# Recognition of an endosialidase by a helical minibinder

The target, an endosialidase from a Lachnospiraceae bacterium (possibly a single domain of it): MAEIIYTDENGKLAFGDYHLKEKTKVEDFPFGGDLLKVKTFEDITRFEKNGLVVYESVPGTTVTGFSETADSMEFTVSGKGSVSITLGLADDTLYEVKEDDKDTGAVKTGLGGKLSLSLDLSNNRKAVVSVKKA

The starting binder, 94 residues long: MKELIKEIKEEIEKKKKENTDLDRLFDLIMDLIDQVYDVAGSKDEEKRYIIYLMYASLAAIEQYANDPEMRKEVLEGLEILLKNIEEFIEENGL

Predicted structure:
Amino acid sequence: MAEIIYTDENGKLAFGDYHLKEKTKVEDFPFGGDLLKVKTFEDITRFEKNGLVVYESVPGTTVTGFSETADSMEFTVSGKGSVSITLGLADDTLYEVKEDDKDTGAVKTGLGGKLSLSLDLSNNRKAVVSVKKA
Amino acid sequence: MKELIKEIKEEIEKKKKENTDLDRLFDLIMDLIDQVYDVAGSKDEEKRYIIYLMYASLAAIEQYANDPEMRKEVLEGLEILLKNIEEFIEENGL
């Protein structure tokens, strides 16, 4: 049973499984009035809400404790080695980014609302990522 | 794939002339790579690795997509990536 999207023990969303060898997806998963889609395996994890990309990583990752508000997004991520992550946020907005509670700087999104970051998830690291409107 | 490739080429040329976000362009290229994976990637380990490099290249270019000083380089990088994808498609009879 490969469950690639579920509510974790704290009631927060979890998605992705970077251990999967083959691309696996769930479409139209109902959650709180939204329709969610997840596509995940060792090469990519991509999470969409109502057809809009919220999170994407290359290579694949597993995300737990995912939560978002109008002003913020926070999650824990694990994977293998160096990963590139893209978040879908508000357009033309300044965000403060933290990794493991350390401020890594402020990033202003463009007209598409995308924010990119890179992490090294080697050695079974689980990184906590937090972005908040500045 | 042929229709999507045409759409990507048209979008690249549009973005060279307009100073608007590149989100649709990245989404279209991602969709193309996904189609290539669905047709070829699960059948052969060497092809799967090459397709992974397509995903990785797109992600690497995307890291610069919000930098207005890098816009020309981003668009040129996407053109090169598209050409590489087209060559892979042709070489494998897809």

The site spans several target strands and their neighboring loops. One side is rich in charge, with K21, E22, K23, K39, E42 and D43. Target F41, I44, V58 and P59 offer a nonpolar surface, and beyond them lie S84, T86, S118 and a glycine-rich loop, G110 to G113, leading into K114. The binder meets this site with helices 2 and 3 and adjoining loops.

All structures and effects on binding described here are computed, and none has been tested by experiment. Each variant is compared with the template, meaning the best design up to that point.

## Helix 3 and its adjoining loop

The predicted annotation for R48Y is affinity-reducing. In the template, binder R48 forms salt bridges with target E22 and E42, hydrogen-bonds to the backbone of K21 and rests against F41. The variant cannot be placed reliably on the target. Tyrosine has no positive charge to offer the acidic pair, which is a likely reason for the loss.

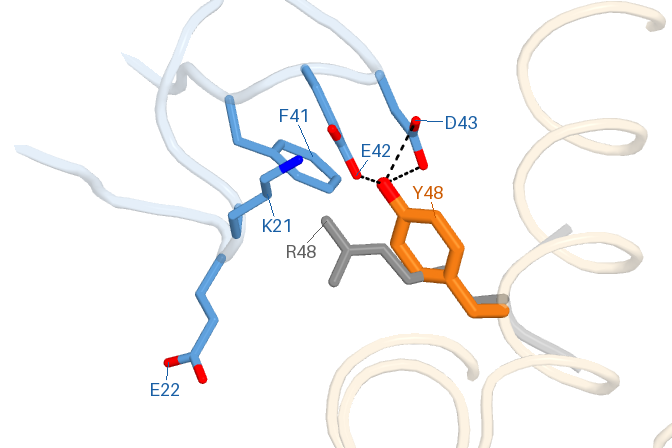
R48Y near target K21, E22, F41 and E42, with the old side chain in gray, the new one in orange and target residues in blue. In every panel, a dashed line is a polar contact in that particular model; the text goes by what most predictions agree on, which may be fewer bonds.

If we introduce Q63D, we expect much looser binding. Binder Q63 hydrogen-bonds to target S84 and S118, whereas the variant has no dependable bound arrangement. Aspartate is shorter and cannot donate a side-chain hydrogen bond, so it may be a poor partner for these hydroxyls.

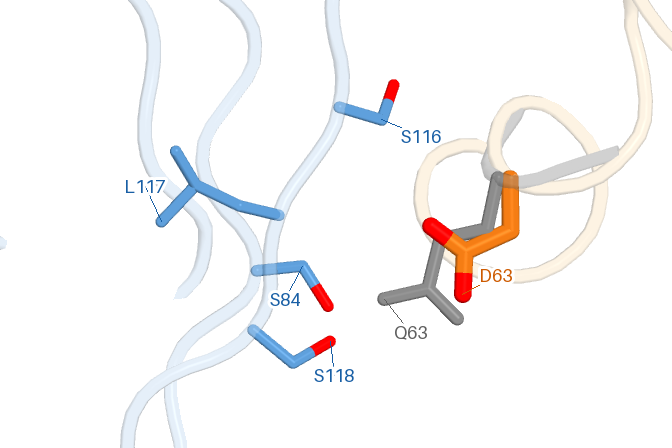
Q63D, laid onto the template's pose, beside target S84, S116 and S118.

Y52I makes predicted binding much weaker. The binder's tyrosine lies against target D43 and P59, and with isoleucine the docking becomes uncertain. A short, branched, wholly nonpolar side chain probably lacks the reach or polarity to suit this partly acidic edge.

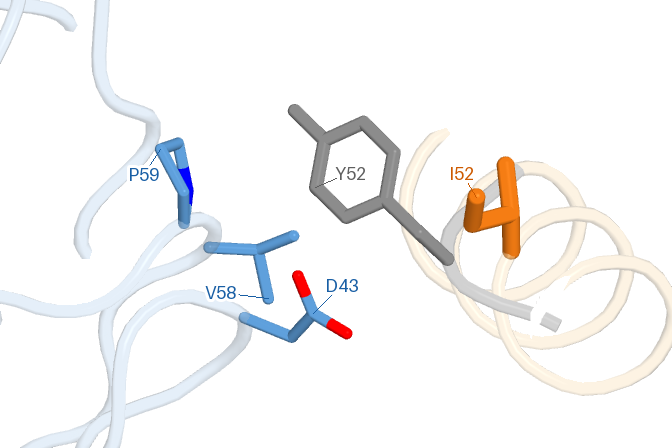
Y52I with target D43, V58 and P59.

For the K47L variant, we'd expect binding to be far weaker than the template's. Binder K47 has no persistent contact with the target, yet its replacement leaves the complex poorly defined. The contacts do not explain this result.

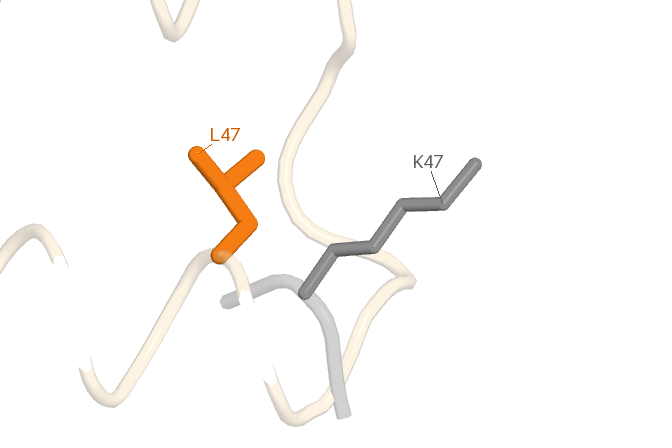
K47L, laid onto the template's pose, with no target residue close enough to draw.

The predicted annotation for N66E is strongly affinity-enhancing. Binder N66, in the loop after helix 3, hydrogen-bonds only to the backbone of target K114. Glutamate instead bonds to the backbone of G110, L111, G112 and G113, and fits against G110, G112 and K114. The target loop appears to act as a nest, in which backbone NH groups surround a negative charge. Binder Y52 also gains contact with target V58, and N66E joins the template.

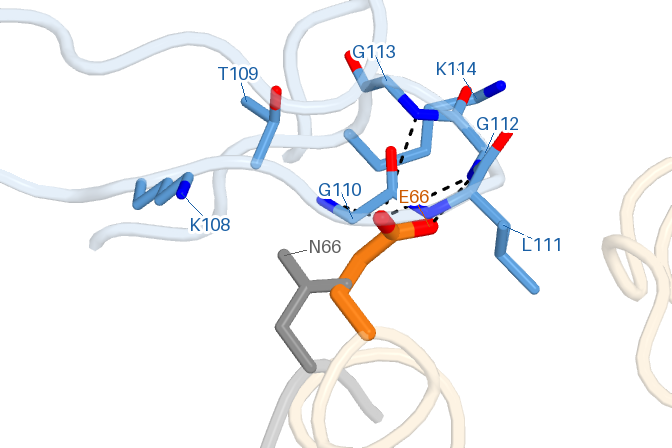
N66E beside the target segment from K108 to K114.

## Helix 2 and the flanking target loops

If we introduce Y37I/E66D, we expect looser binding. On helix 2, isoleucine preserves the packing of Y37 against target K23 and F41, but gives up its hydrogen bonds to E22 and the K23 backbone. Binder D66 still engages the glycine-rich loop, exchanging the backbone bond to target L111 for one to K114 and losing its packing against K114. Either the missing polar contacts or the shorter acid could be responsible.

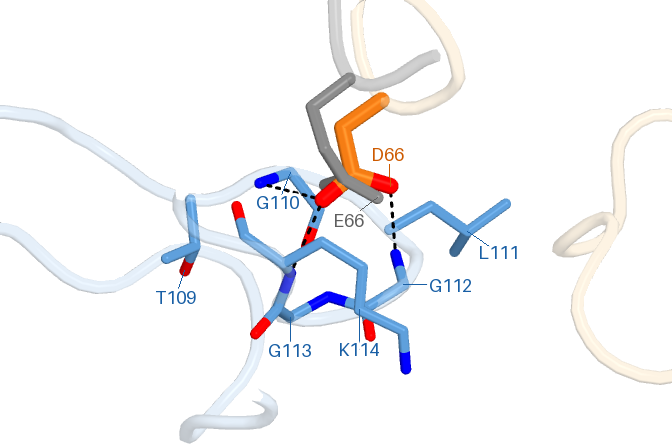
E66D beside target residues T109 to K114.

D34Q makes modeled binding much weaker. Binder D34, on helix 2, touches target K39 and forms a salt bridge with it. No trustworthy placement emerges for the neutral amide variant, suggesting that the negative charge matters here.

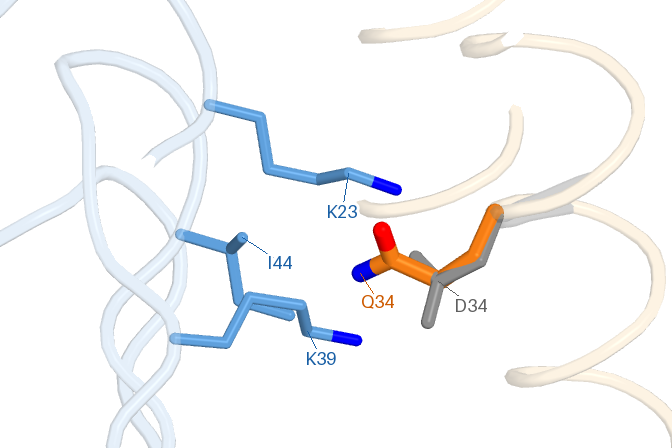
D34Q, laid onto the template's pose, near target K23, K39 and I44.

For the Y37Q/D38W variant, we'd expect binding to be weaker than the template's. Binder Q37 touches and hydrogen-bonds to target K23 but no longer reaches E22 or F41. One residue along, W38 makes no lasting contact where aspartate forms a salt bridge with target K23. Both changes remove interactions, and their costs cannot be separated.

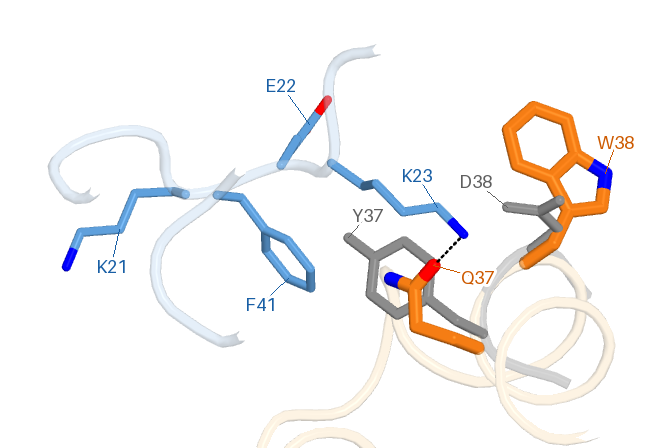
Y37Q/D38W with target K21, E22, K23 and F41.

The predicted annotation for D23P is strongly affinity-reducing. Binder D23, near the start of helix 2, forms a salt bridge with target K114, while proline merely leans against G112 and K114. A hydrogen bond gained between binder Q63 and target S118 does not compensate. Loss of the polar side chain is a plausible cause, although proline may also constrain the backbone unfavorably.

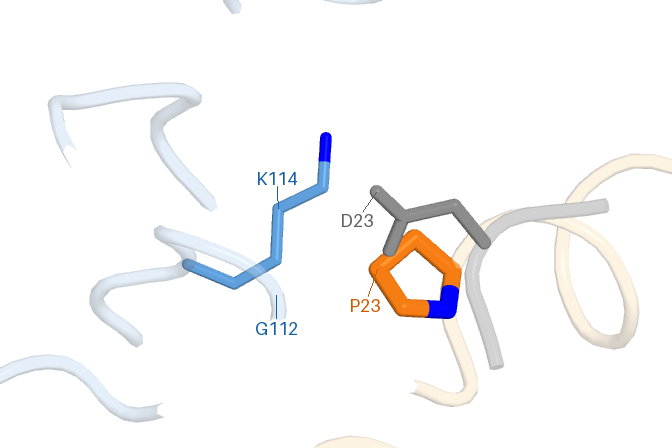
D23P with target G112 and K114.

## The nonpolar center and its charged rim

If we introduce Y55W, we expect much looser binding. Binder Y55, on helix 3, sits against target I44. The tryptophan variant has no well-defined position on the target, perhaps because the larger ring system does not fit between the two surfaces.

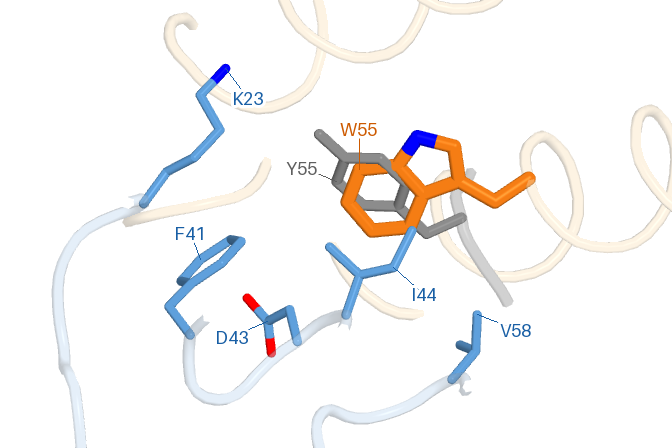
Y55W among target F41, D43, I44 and V58.

D38Q makes predicted binding much weaker. The change removes the charge behind the salt bridge from binder D38 to target K23, and the resulting complex is too uncertain to interpret. As at position 34, a neutral amide seems an inadequate substitute for an acid facing a lysine.

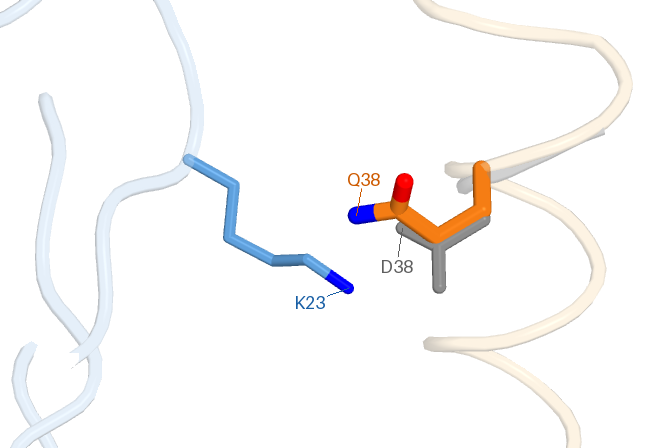
D38Q, laid onto the template's pose, beside target K23.

For the Y52R variant, we'd expect binding on par with the template's. Arginine gives up the tyrosine's packing against target V58 and P59, stays in contact with D43, and adds salt bridges to E42 and D43. Charge pairing apparently offsets the lost nonpolar contact, an exchange unavailable to isoleucine. The template keeps Y52.

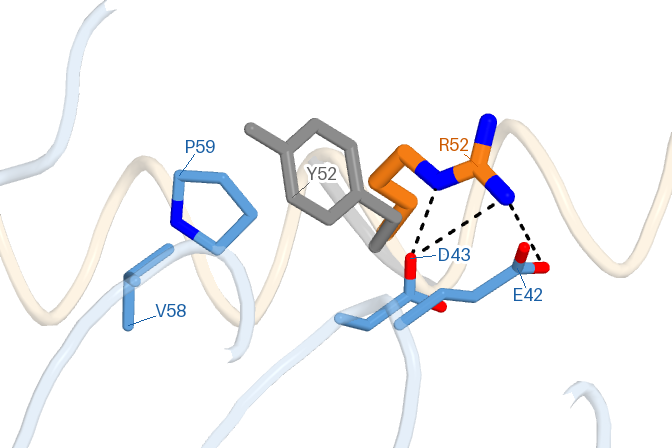
Y52R with target E42, D43, V58 and P59.

The predicted annotation for Y55N is affinity-neutral. Asparagine only grazes target I44 and V58. Elsewhere, binder M30 shifts from target I44 to E56, binder D23 gains contact with target G112, and binder Y37 loses its bond to the target K23 backbone. Taken with Y55W, this suggests that position 55 tolerates shrinking better than enlargement. Y55 stays.

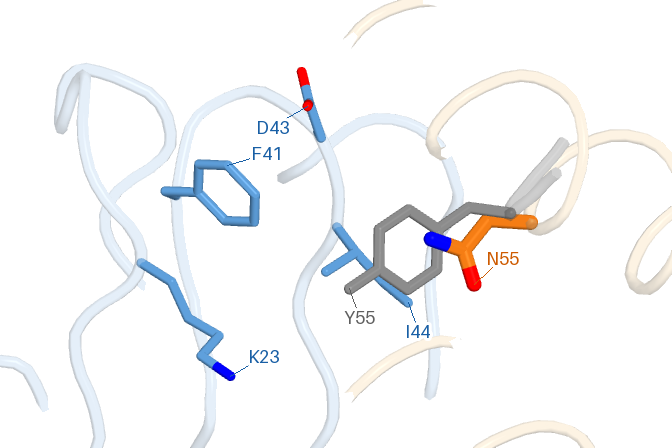
Y55N with target K23, F41, D43 and I44.

## Around the glycine-rich loop

If we introduce E66Y, we expect much looser binding. Tyrosine retains contact with target K114 but makes none of the glutamate's hydrogen bonds to the loop backbone. A bulky, neutral phenol is presumably a poor match for a site that accommodates a carboxylate.

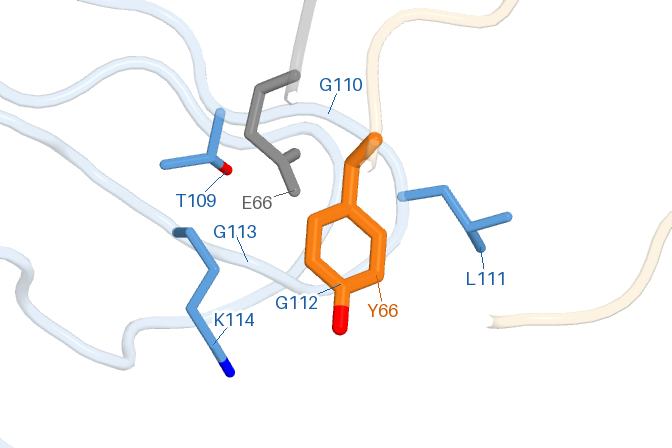
E66Y beside target residues T109 to K114.

D23N makes predicted binding much stronger. The salt bridge to target K114 becomes a hydrogen bond, and asparagine also settles against target G112 and bonds to its backbone. Meanwhile, binder E62 gains a salt bridge with K114. Unlike aspartate or proline, the amide side chain can both donate and accept hydrogen bonds, which may let it engage the loop while the lysine pairs with another acid. D23N joins N66E in the template.

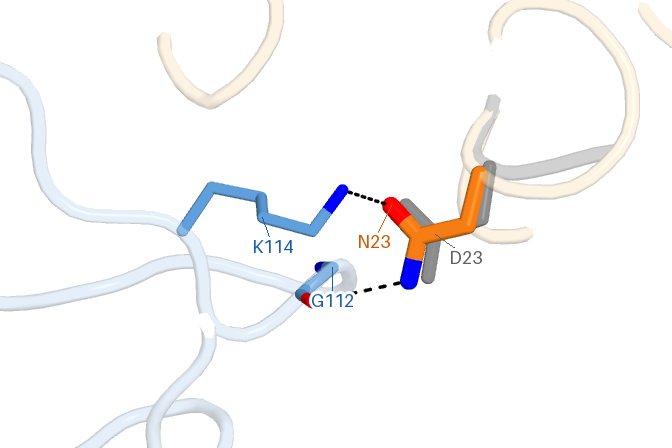
D23N with target G112 and K114.

For the N19W variant, we'd expect binding about equal to the template's. In the binder loop before helix 2, asparagine and tryptophan alike only brush target L111. The position seems too peripheral for added nonpolar surface to help, and N19 stays.

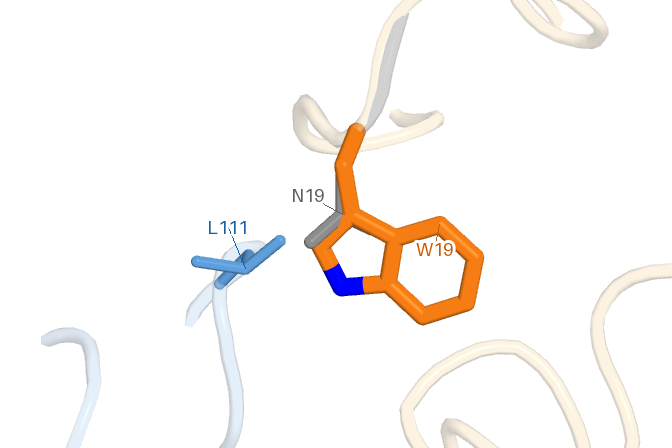
N19W near target L111.

The predicted annotation for E66H is affinity-reducing. Histidine makes only glancing contact with target K108, G110 and K114, and the backbone hydrogen bonds disappear. Like the results with asparagine and tyrosine, this points to a preference for negative charge over polarity alone.

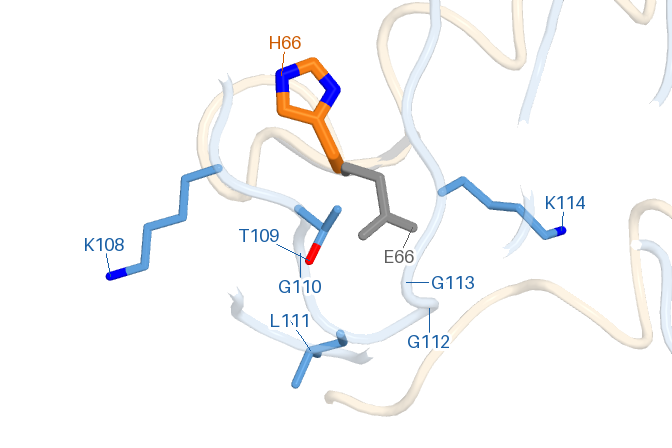
E66H beside target residues K108 to K114.

## Along the faces of both helices

If we introduce Y37E/E62Q, we expect tighter binding. Binder E37 loses the tyrosine's hydrogen bonds but forms a salt bridge with target K23 and still touches F41. On helix 3, Q62 keeps its contact with target T86, surrendering the salt bridge to K114 while removing a negative charge close to target E56. Binder D34 gains a salt bridge to target K25 but no longer packs against K39, and binder Y55 gains contact with target D43. Better charge matching at either changed position could explain the gain. Neither change is tested alone, and both enter the template.

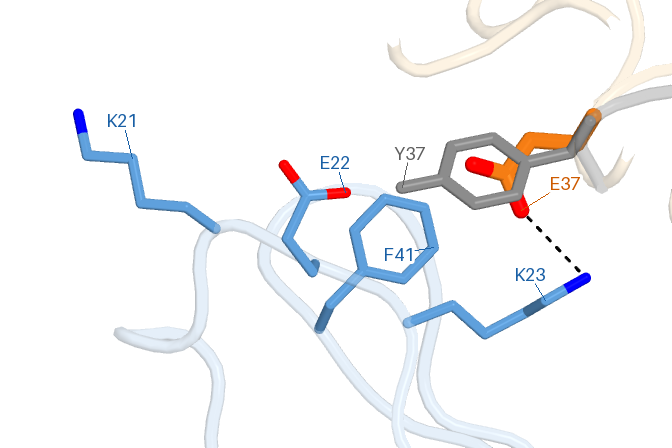
Y37E with target K21, E22, K23 and F41.

A56Q makes no appreciable difference to predicted binding. Either side chain at this helix 3 position only skims target V58, so the extra length appears to go unused. Binder E37 gains packing against target K23, while binder Y55 loses it against target D43. The template keeps A56.

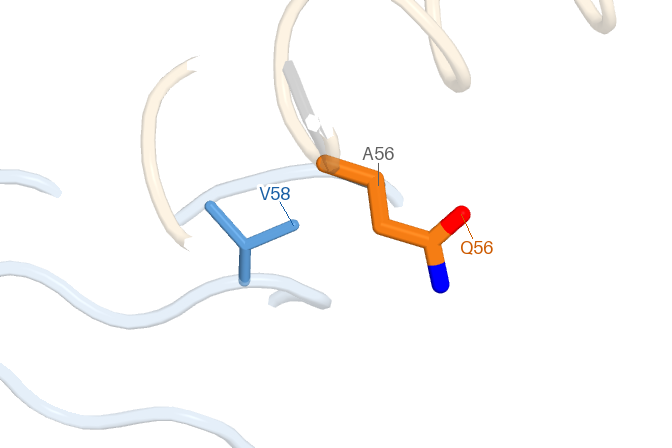
A56Q near target V58.

## The interface as a whole

The best design overall carries D23N/Y37E/E62Q/N66E and is predicted, with a confidently modeled interface, to bind much more strongly than the starting binder.

Its sequence: MKELIKEIKEEIEKKKKENTDLNRLFDLIMDLIDQVEDVAGSKDEEKRYIIYLMYASLAAIQQYAEDPEMRKEVLEGLEILLKNIEEFIEENGL

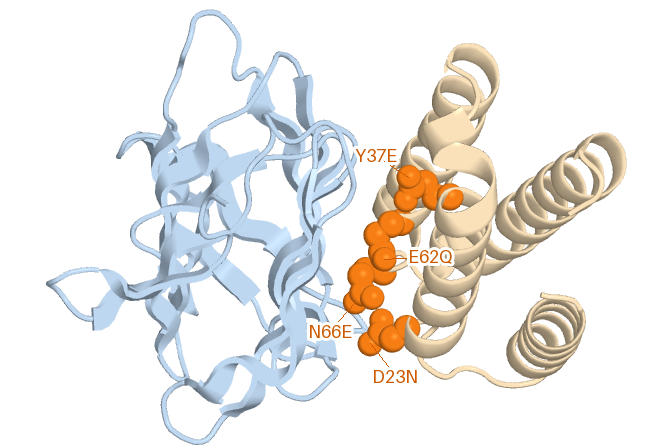
The whole final complex, with the target in pale blue, the binder in pale orange and the side chains that differ from the start as orange spheres.

At the target's glycine-rich loop, the predictions favor side chains that recognize backbone: glutamate at binder position 66 and asparagine at 23. Asparagine, tyrosine and histidine all fare worse at 66, as do aspartate and proline at 23. Aspartate at 66 remains unresolved because it appears only alongside another change.

On the charged side, they favor complementary charges, with binder D34 and D38 facing target K23, K25 and K39, and binder R48 facing target E22 and E42. The neutral replacements tried at these positions are best avoided. Binder E37 and Q62 are favored as a pair, placing an acid beside target K23 and removing one near target E56.

Across the center, the predictions favor tyrosine or arginine over isoleucine at binder position 52, tyrosine or asparagine over tryptophan at 55, and glutamine over aspartate at 63, opposite the target's serines. The larger side chains tried at 19 and 56 bring no expected benefit, while lysine is strongly preferred to leucine at 47 even without a lasting contact with the target.